Mutating a minibinder against a putative redox protein from Desulfomonile tiedjei

The target is a putative redox protein, regulator of disulfide bond formation, from Desulfomonile tiedjei.

Target sequence (possibly one domain of the protein): MDKAGLTALKPKRVIDARWTPCPGPLLEAKDGIGHLKEGDVLEIRSHDPGAPGDISAWARKTGHEFLGFITSQGCDRIFIRKKNHL

Starting binder sequence: SLERRLKESFKAFLEHAKEKSKEEDVEKVRRQLIFFVEQFEEGEFVARRLRRAKSLKELLEIIENFLKYEDSYKFRYRDFEDLVERYEKIINQ

The two are predicted to dock like this:
């Protein structure tokens, strides 16, 4: 998904993970996605440069959809869509 | 490397904490500092000092001193899954 699509998203939940270095942002995503319904979007905000990769790999492995991330002023906004998983 | 990733991530966290933290955040900050130093051999001695610190100022003084000599500490060779496990034990207690 491109940047314009990402900015148009309406996340059901936004988690500020800027207080958690590696691997904290991943763990926040795992916890947060569990509270959502299929199709809902979770946004994670992080200063951890590795968080987009960590969360992308995890989403792929668990069947959730990694939508992408936006970087601005050293902060990443990382977007995941809840999917039914096997 | 995992060591470089962890150090880079931690320094970003520390800059955020220095700018935004208040005394009510002291326990949140303490736990993250303890997690970080324990990823290095002999870091448990620094962790003991962090556990005894009574203020945010004292926590920051201890961690800044650790970072001043960080290259003297040997990173424990954990894979990412081991790192996650240790994080959960320290942060989720």
């Amino acid at each position: 998904m491109d940047k314009a699509g990402l900015t148009a998203l309406k996340p059901k939940r936004v988690i500020d993970a800027r207080w958690t270095p590696c691997p904290g942002p991943l763990l926040e995503a795992k916890d947060g996605i569990g509270h959502l319904k299929e199709g809902d979007v979770l946004e994670i905000r992080s200063h951890d440069p590795g968080a987009p990769g960590d969360i992308s790999a995890w989403a792929r492995k668990t069947g959730h959809e990694f939508l992408g991330f936006i970087t601005s002023q050293g902060c990443d906004r990382i977007f995941i869509r809840k999917k039914n998983h096997l | 490397s995992l060591e470089r990733r962890l150090k880079e991530s931690f320094k970003a966290f520390l800059e955020h904490a220095k700018e935004k933290s208040k005394e009510e955040d002291v326990e949140k900050v303490r736990r993250q500092l303890i997690f970080f130093v324990e990823q290095f051999e002999e870091g448990e001695f620094v962790a003991r000092r962090l556990r005894r610190a009574k203020s945010l100022k004292e926590l920051l003084e201890i961690i800044e001193n650790f970072l001043k000599y960080e290259d003297s500490y040997k990173f424990r060779y954990r894979d990412f899954e081991d790192l996650v496990e240790r994080y959960e034990k320290i942060i989720n207690q």

Every structure and binding outcome here is a computational prediction, not a measurement.

1. Q32M changes a glutamine in binder helix 2 that rests against target P21. The mutant is predicted to bind more tightly than the starting design and becomes the reference for comparison and further mutation. M32 keeps the P21 contact, binder F35 joins it there, and binder F13 and Y87 reach target T20, while binder E88 leaves target L27. A flexible, nonpolar side chain probably suits the proline ring better than an amide does.

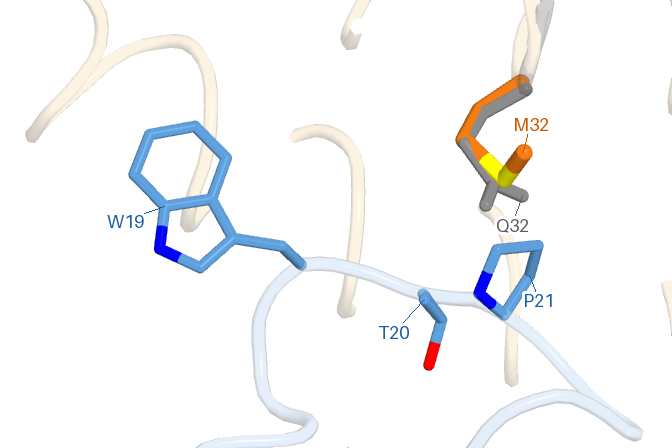
Q32M near target W19, T20 and P21, with the old side chain in gray, the new one in orange and target residues in blue. In every panel, a dashed line is a polar contact in that particular model; the description keeps to bonds found in a majority of the models.

2. M32L replaces that methionine, which lies on target P21, with leucine. Predicted binding is greatly reduced, so M32 stays. L32 still meets P21, but among other shifts, binder H16 loses its contacts with target R18 and H47. Hydrophobicity alone seems insufficient, and the branched leucine may seat the binder differently.

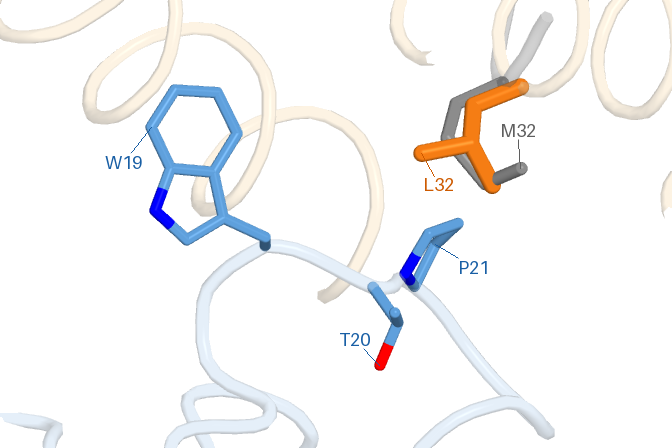
M32L beside target W19, T20 and P21.

3. K28F puts phenylalanine in place of a binder helix 2 lysine that lies against target W19. The mutant ranks far lower and is dropped. No reliable complex is modelled, so the cause is uncertain. A flexible lysine may fit along the indole in a way that a rigid ring cannot.

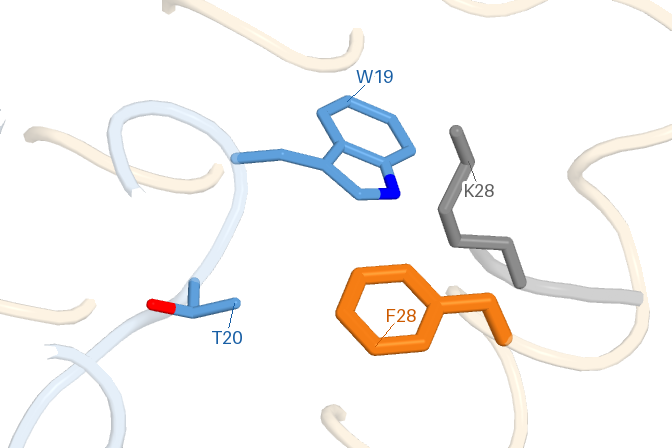
K28F with target W19 and T20.

4. Y87F removes the hydroxyl from a binder helix 5 tyrosine touching target T20, P23, G24 and L27. Predicted binding is reduced, and the reference keeps Y87. F87 touches the same residues, and binder E88 regains target L27, so the contacts do not explain the preference for tyrosine.

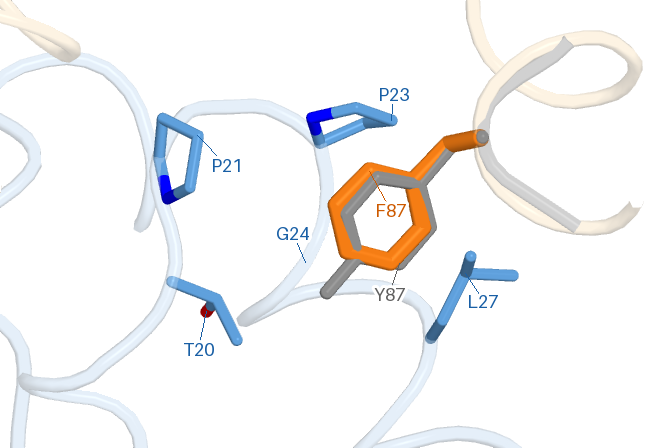
Y87F with target T20, P21, P23, G24 and L27.

5. S9L alters a binder helix 1 serine that touches target P21, C22 and D48 and hydrogen-bonds to D48 and the C22 backbone. The mutant is predicted to bind much more weakly and is set aside. Its position on the target is unresolved. Leucine's side chain cannot form those hydrogen bonds and probably needs more room than the site offers.

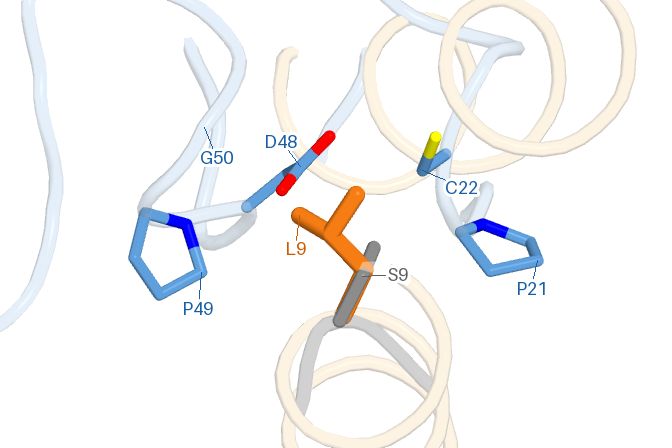
S9L laid onto the reference pose, with target P21, C22, D48, P49 and G50.

6. S21F exchanges a binder loop serine, in contact with target W19, for phenylalanine. It ranks far below the reference, which retains S21. F21 still touches W19, but binder H16 loses its hydrogen bond to W19 and its contact with target R18, and binder F13 leaves target T20. The larger side chain may disturb the fit around W19, outweighing contacts gained at target P23 and L27.

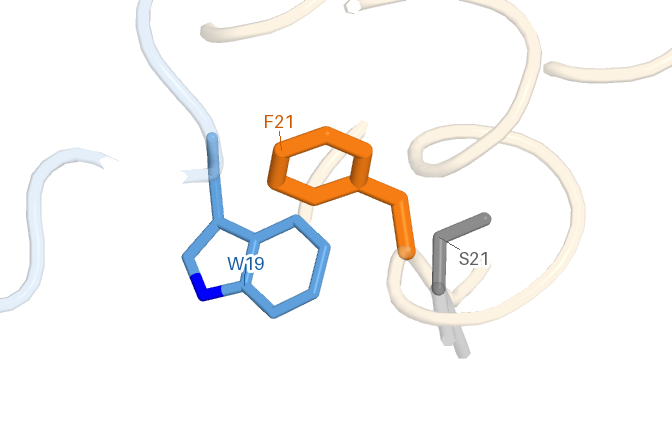
S21F next to target W19.

7. D25F replaces a binder helix 2 aspartate that also borders target W19. Predicted binding falls sharply, and the mutation is not kept. There is no dependable model of the new contacts. The edge of this site may favor a short polar group over another ring.

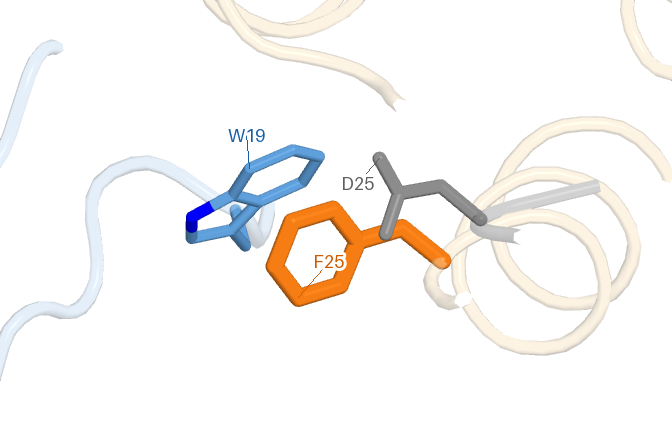
D25F alongside target W19.

8. A12S adds a hydroxyl to a binder helix 1 alanine that sits against target H47. The mutant ranks lower, so A12 remains. S12 keeps the H47 contact; binder S9 leaves target P21, while binder F35 and E88 pick up target P23 and L27, respectively. These shifts give no clear cause, though serine's lower helix propensity could contribute.

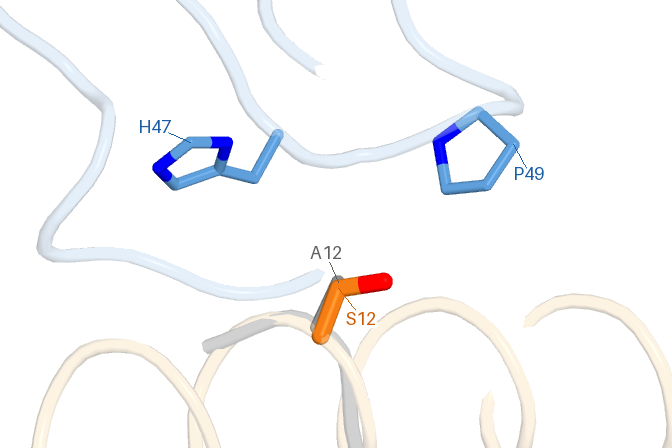
A12S near target H47 and P49.

9. E8T substitutes threonine for a binder helix 1 glutamate touching target P49. Predicted binding is essentially unchanged, and the reference stays as it is. T8 also touches P49, and binder R5 gains a contact with target G50. The negative charge at position 8 appears dispensable.

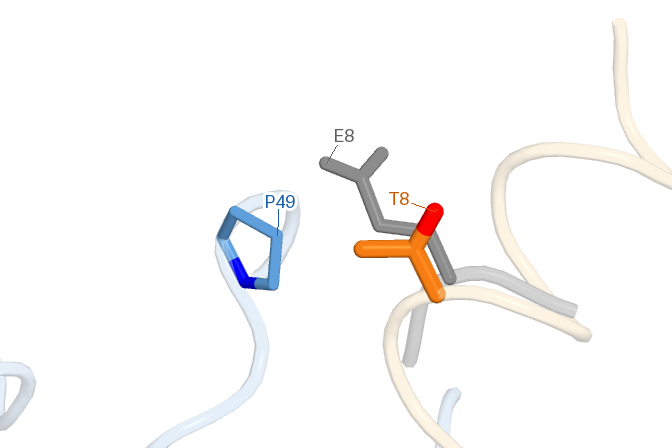
E8T beside target P49.

10. K28W places tryptophan at the binder helix 2 lysine that flanks target W19. This mutant is predicted to bind more weakly and is discarded. W28 touches W19, but binder S21, F13 and F35 lose target W19, T20 and P21, respectively. Tryptophan costs less than the smaller phenylalanine, so size alone is not the explanation; lysine's flexibility or charge may be what matters.

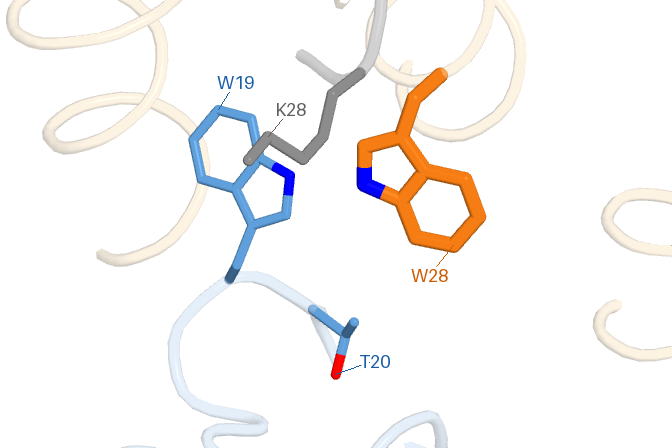
K28W near target W19 and T20.

11. Y87V puts valine where the binder's tyrosine spans target T20, P23, G24 and L27. The result is a large reduction in predicted binding, and Y87 is retained. The binder cannot be placed with confidence. Taken with the milder loss from Y87F, this suggests that the ring's broad surface matters most and that the hydroxyl adds something further.

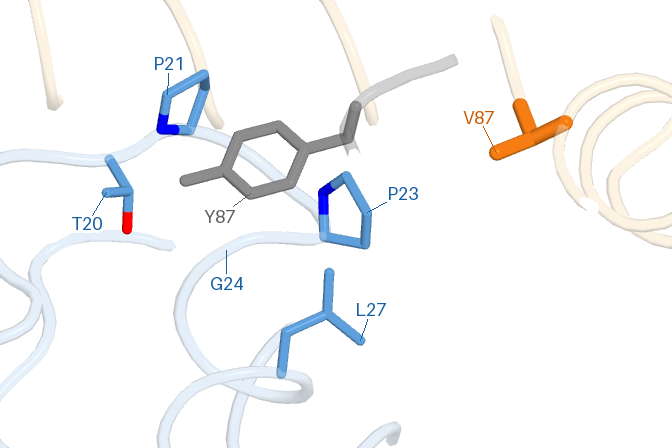
Y87V superimposed on the reference pose, with target T20, P21, P23, G24 and L27.

12. R5K swaps lysine for a binder helix 1 arginine that forms a salt bridge with target D54. Predicted binding is improved, and the reference becomes Q32M+R5K. K5 preserves the salt bridge and also leans on target C22. Its slimmer tip may let it settle near the cysteine while still pairing with the carboxylate.

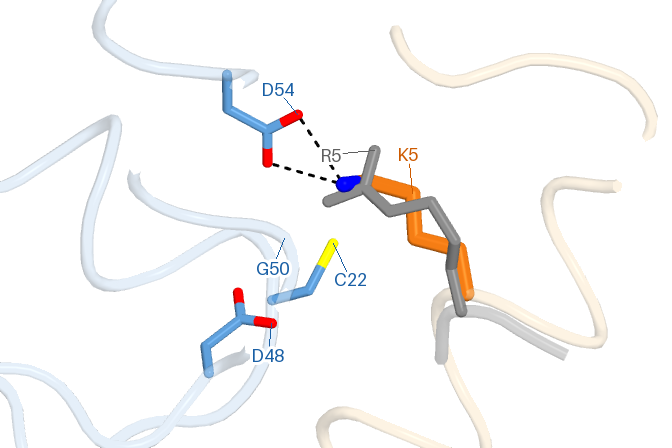
R5K with target C22, D48, G50 and D54.

13. L83F changes a binder helix 5 leucine resting on target P23. The mutant ranks much lower than the new reference and is not carried forward. It yields no trustworthy bound structure. Possibly phenylalanine is too bulky for a spot where binder F80, V84 and Y87 already surround the same proline.

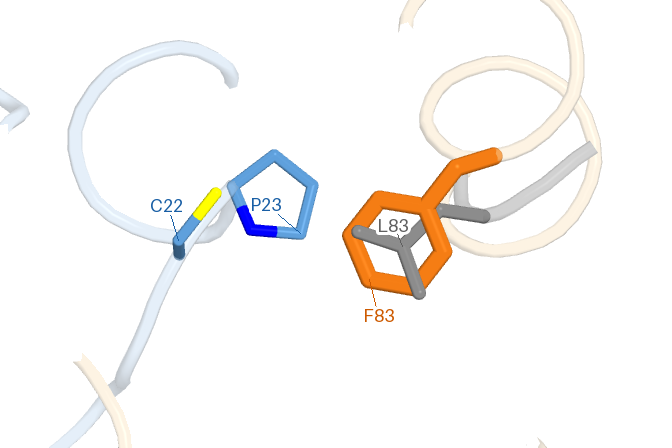
L83F beside target C22 and P23.

14. S9D introduces aspartate at the binder serine that hydrogen-bonds to target D48 and the C22 backbone. Predicted binding is strongly reduced, so S9 stays. The docking is too uncertain to show contacts, but repulsion from D48 is plausible. Both leucine and aspartate are larger than serine and lack its hydroxyl, which points to a need for a small hydrogen-bond donor.

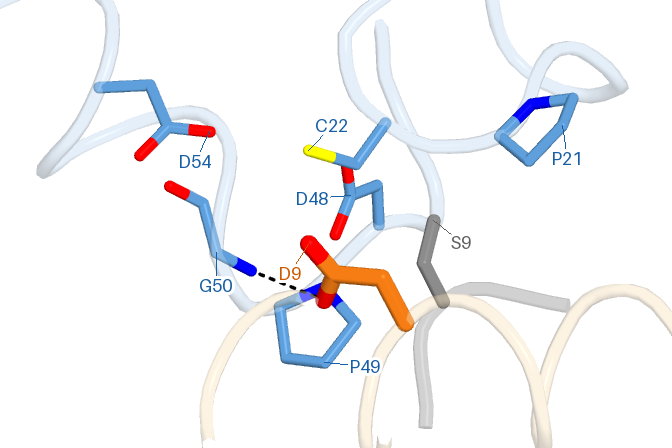
S9D with target P21, C22, D48, P49, G50 and D54.

15. Y73F takes the hydroxyl off a binder loop tyrosine that has no consistent contact with the target. The mutant ranks lower, leaving the reference unchanged. F73 makes no lasting contact either, so the interface offers no explanation. An effect on the binder's own fold is possible.

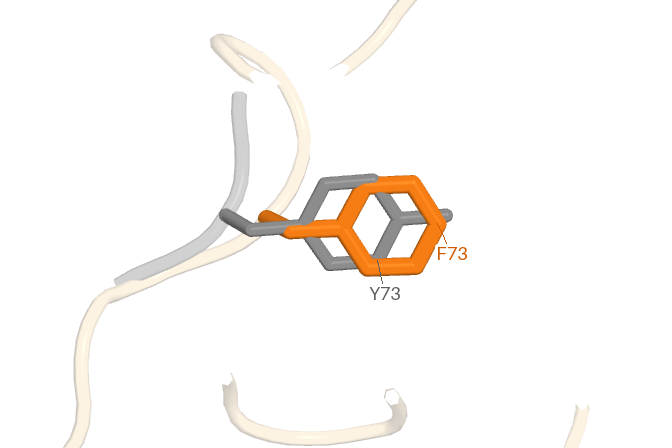
Y73F, with no target residue near enough to be drawn.

16. F13I replaces a binder helix 1 phenylalanine lying across target W19, T20 and P21. Much weaker binding is predicted, and F13 is kept. No convincing arrangement of the two proteins emerges. The shorter, β-branched isoleucine probably cannot cover this stretch of target loop as the flat ring does.

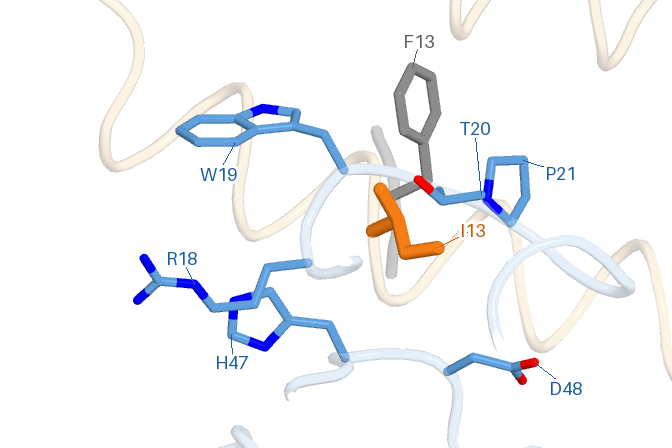
F13I with target R18, W19, T20, P21, H47 and D48.

17. S21T adds a methyl group to the binder loop serine that touches target W19. The mutant ranks far lower and is dropped. T21 only grazes W19, and binder H16 loses its hydrogen bond to it. Binder F13 and F35 leave target T20 and P21, respectively, although binder F10 gains P21. S21F costs the same hydrogen bond, suggesting little room for anything larger than serine.

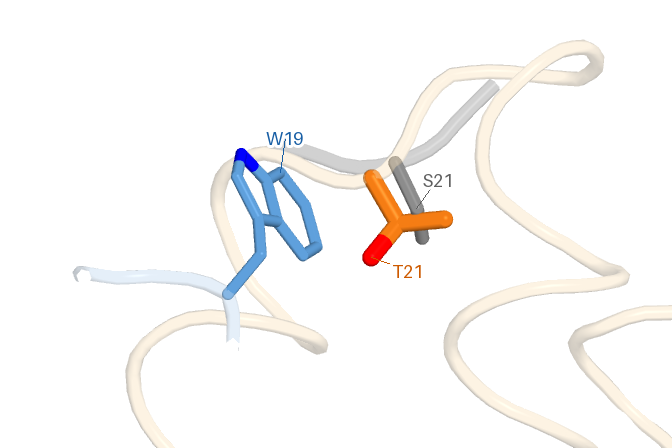
S21T beside target W19.

18. F10G removes the side chain of a binder helix 1 phenylalanine that only brushes target P21. Predicted binding drops steeply, so the reference keeps F10. The mutant has no well-defined placement, and so slight a contact hardly accounts for the loss. F10 may support the binder's core, and glycine may also loosen the helix.

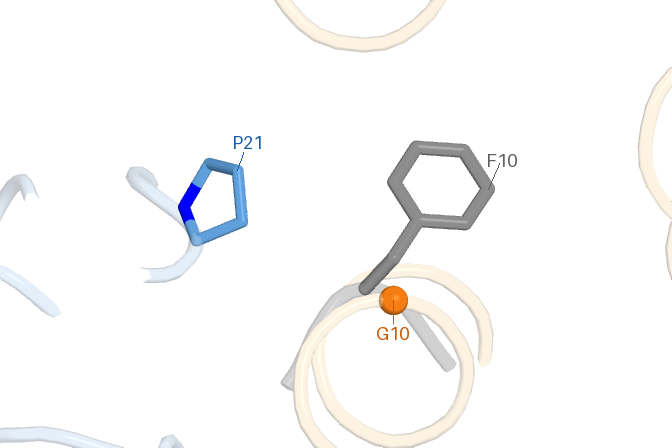
F10G near target P21.

19. E8L puts leucine at the binder helix 1 glutamate, which in the current reference makes only a glancing contact with target P49. The mutant is predicted to bind more tightly and becomes the reference. L8 likewise just skims P49, so the contacts do not explain the gain. E8T removes the same charge without benefit, albeit in an earlier reference, so leucine's greater helix propensity or hydrophobicity may be responsible.

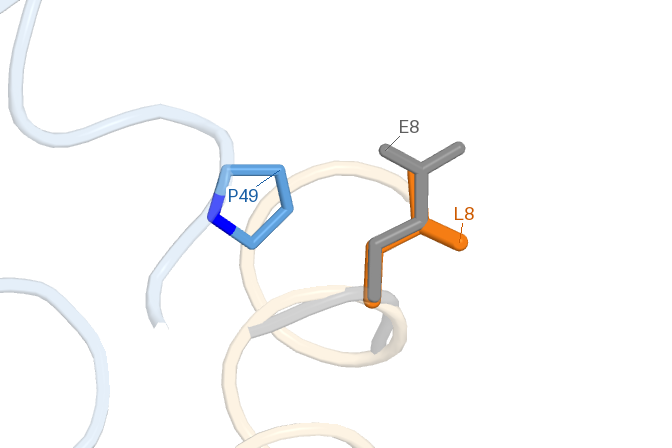
E8L next to target P49.

The best design overall is Q32M+R5K+E8L. It ranks far higher than the starting design, and its interface is predicted with confidence.

Final binder sequence: SLERKLKLSFKAFLEHAKEKSKEEDVEKVRRMLIFFVEQFEEGEFVARRLRRAKSLKELLEIIENFLKYEDSYKFRYRDFEDLVERYEKIINQ

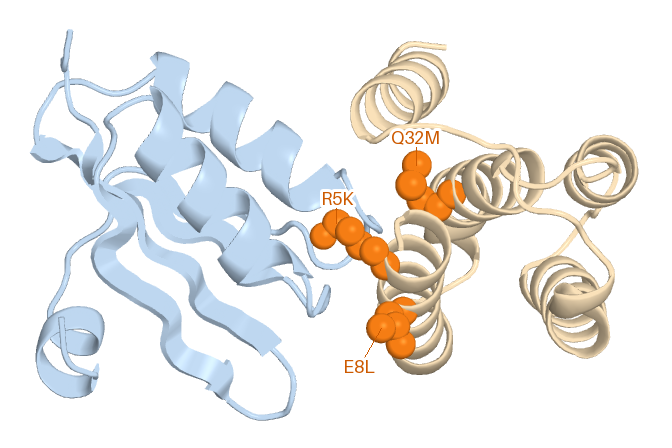
The final complex, with the target in pale blue, the binder in pale orange and the side chains changed by Q32M+R5K+E8L as orange spheres.

The predictions favor a binder that fits closely around the target loop from W19 to P23. Target W19 is enclosed by binder F13, H16, K20, S21, D25 and K28, with H16 hydrogen-bonding to both target W19 and H47. On the binder, this patch prefers an aromatic ring at 13, a small serine at 21, and the charged aspartate and lysine at 25 and 28. Target P21 is met by binder F13, F35 and a flexible methionine at 32. Target P23 and the adjoining helix take a hydrophobic surface made of binder F80, L83, V84 and Y87, with tyrosine the best of the residues tried at 87.

Near the target's acidic D48 and D54, the models favor a hydrogen-bonding serine at binder position 9 and a salt-bridging lysine at 5. The same helix does best with alanine at 12 and leucine at 8, and binder F10 and Y73 are worth keeping despite little or no direct contact. The changes to avoid, by these predictions, are new aromatic rings at binder positions 21, 25, 28 or 83, larger side chains at 9 or 21, leucine at 32, and loss of the rings at 10, 13 or 87.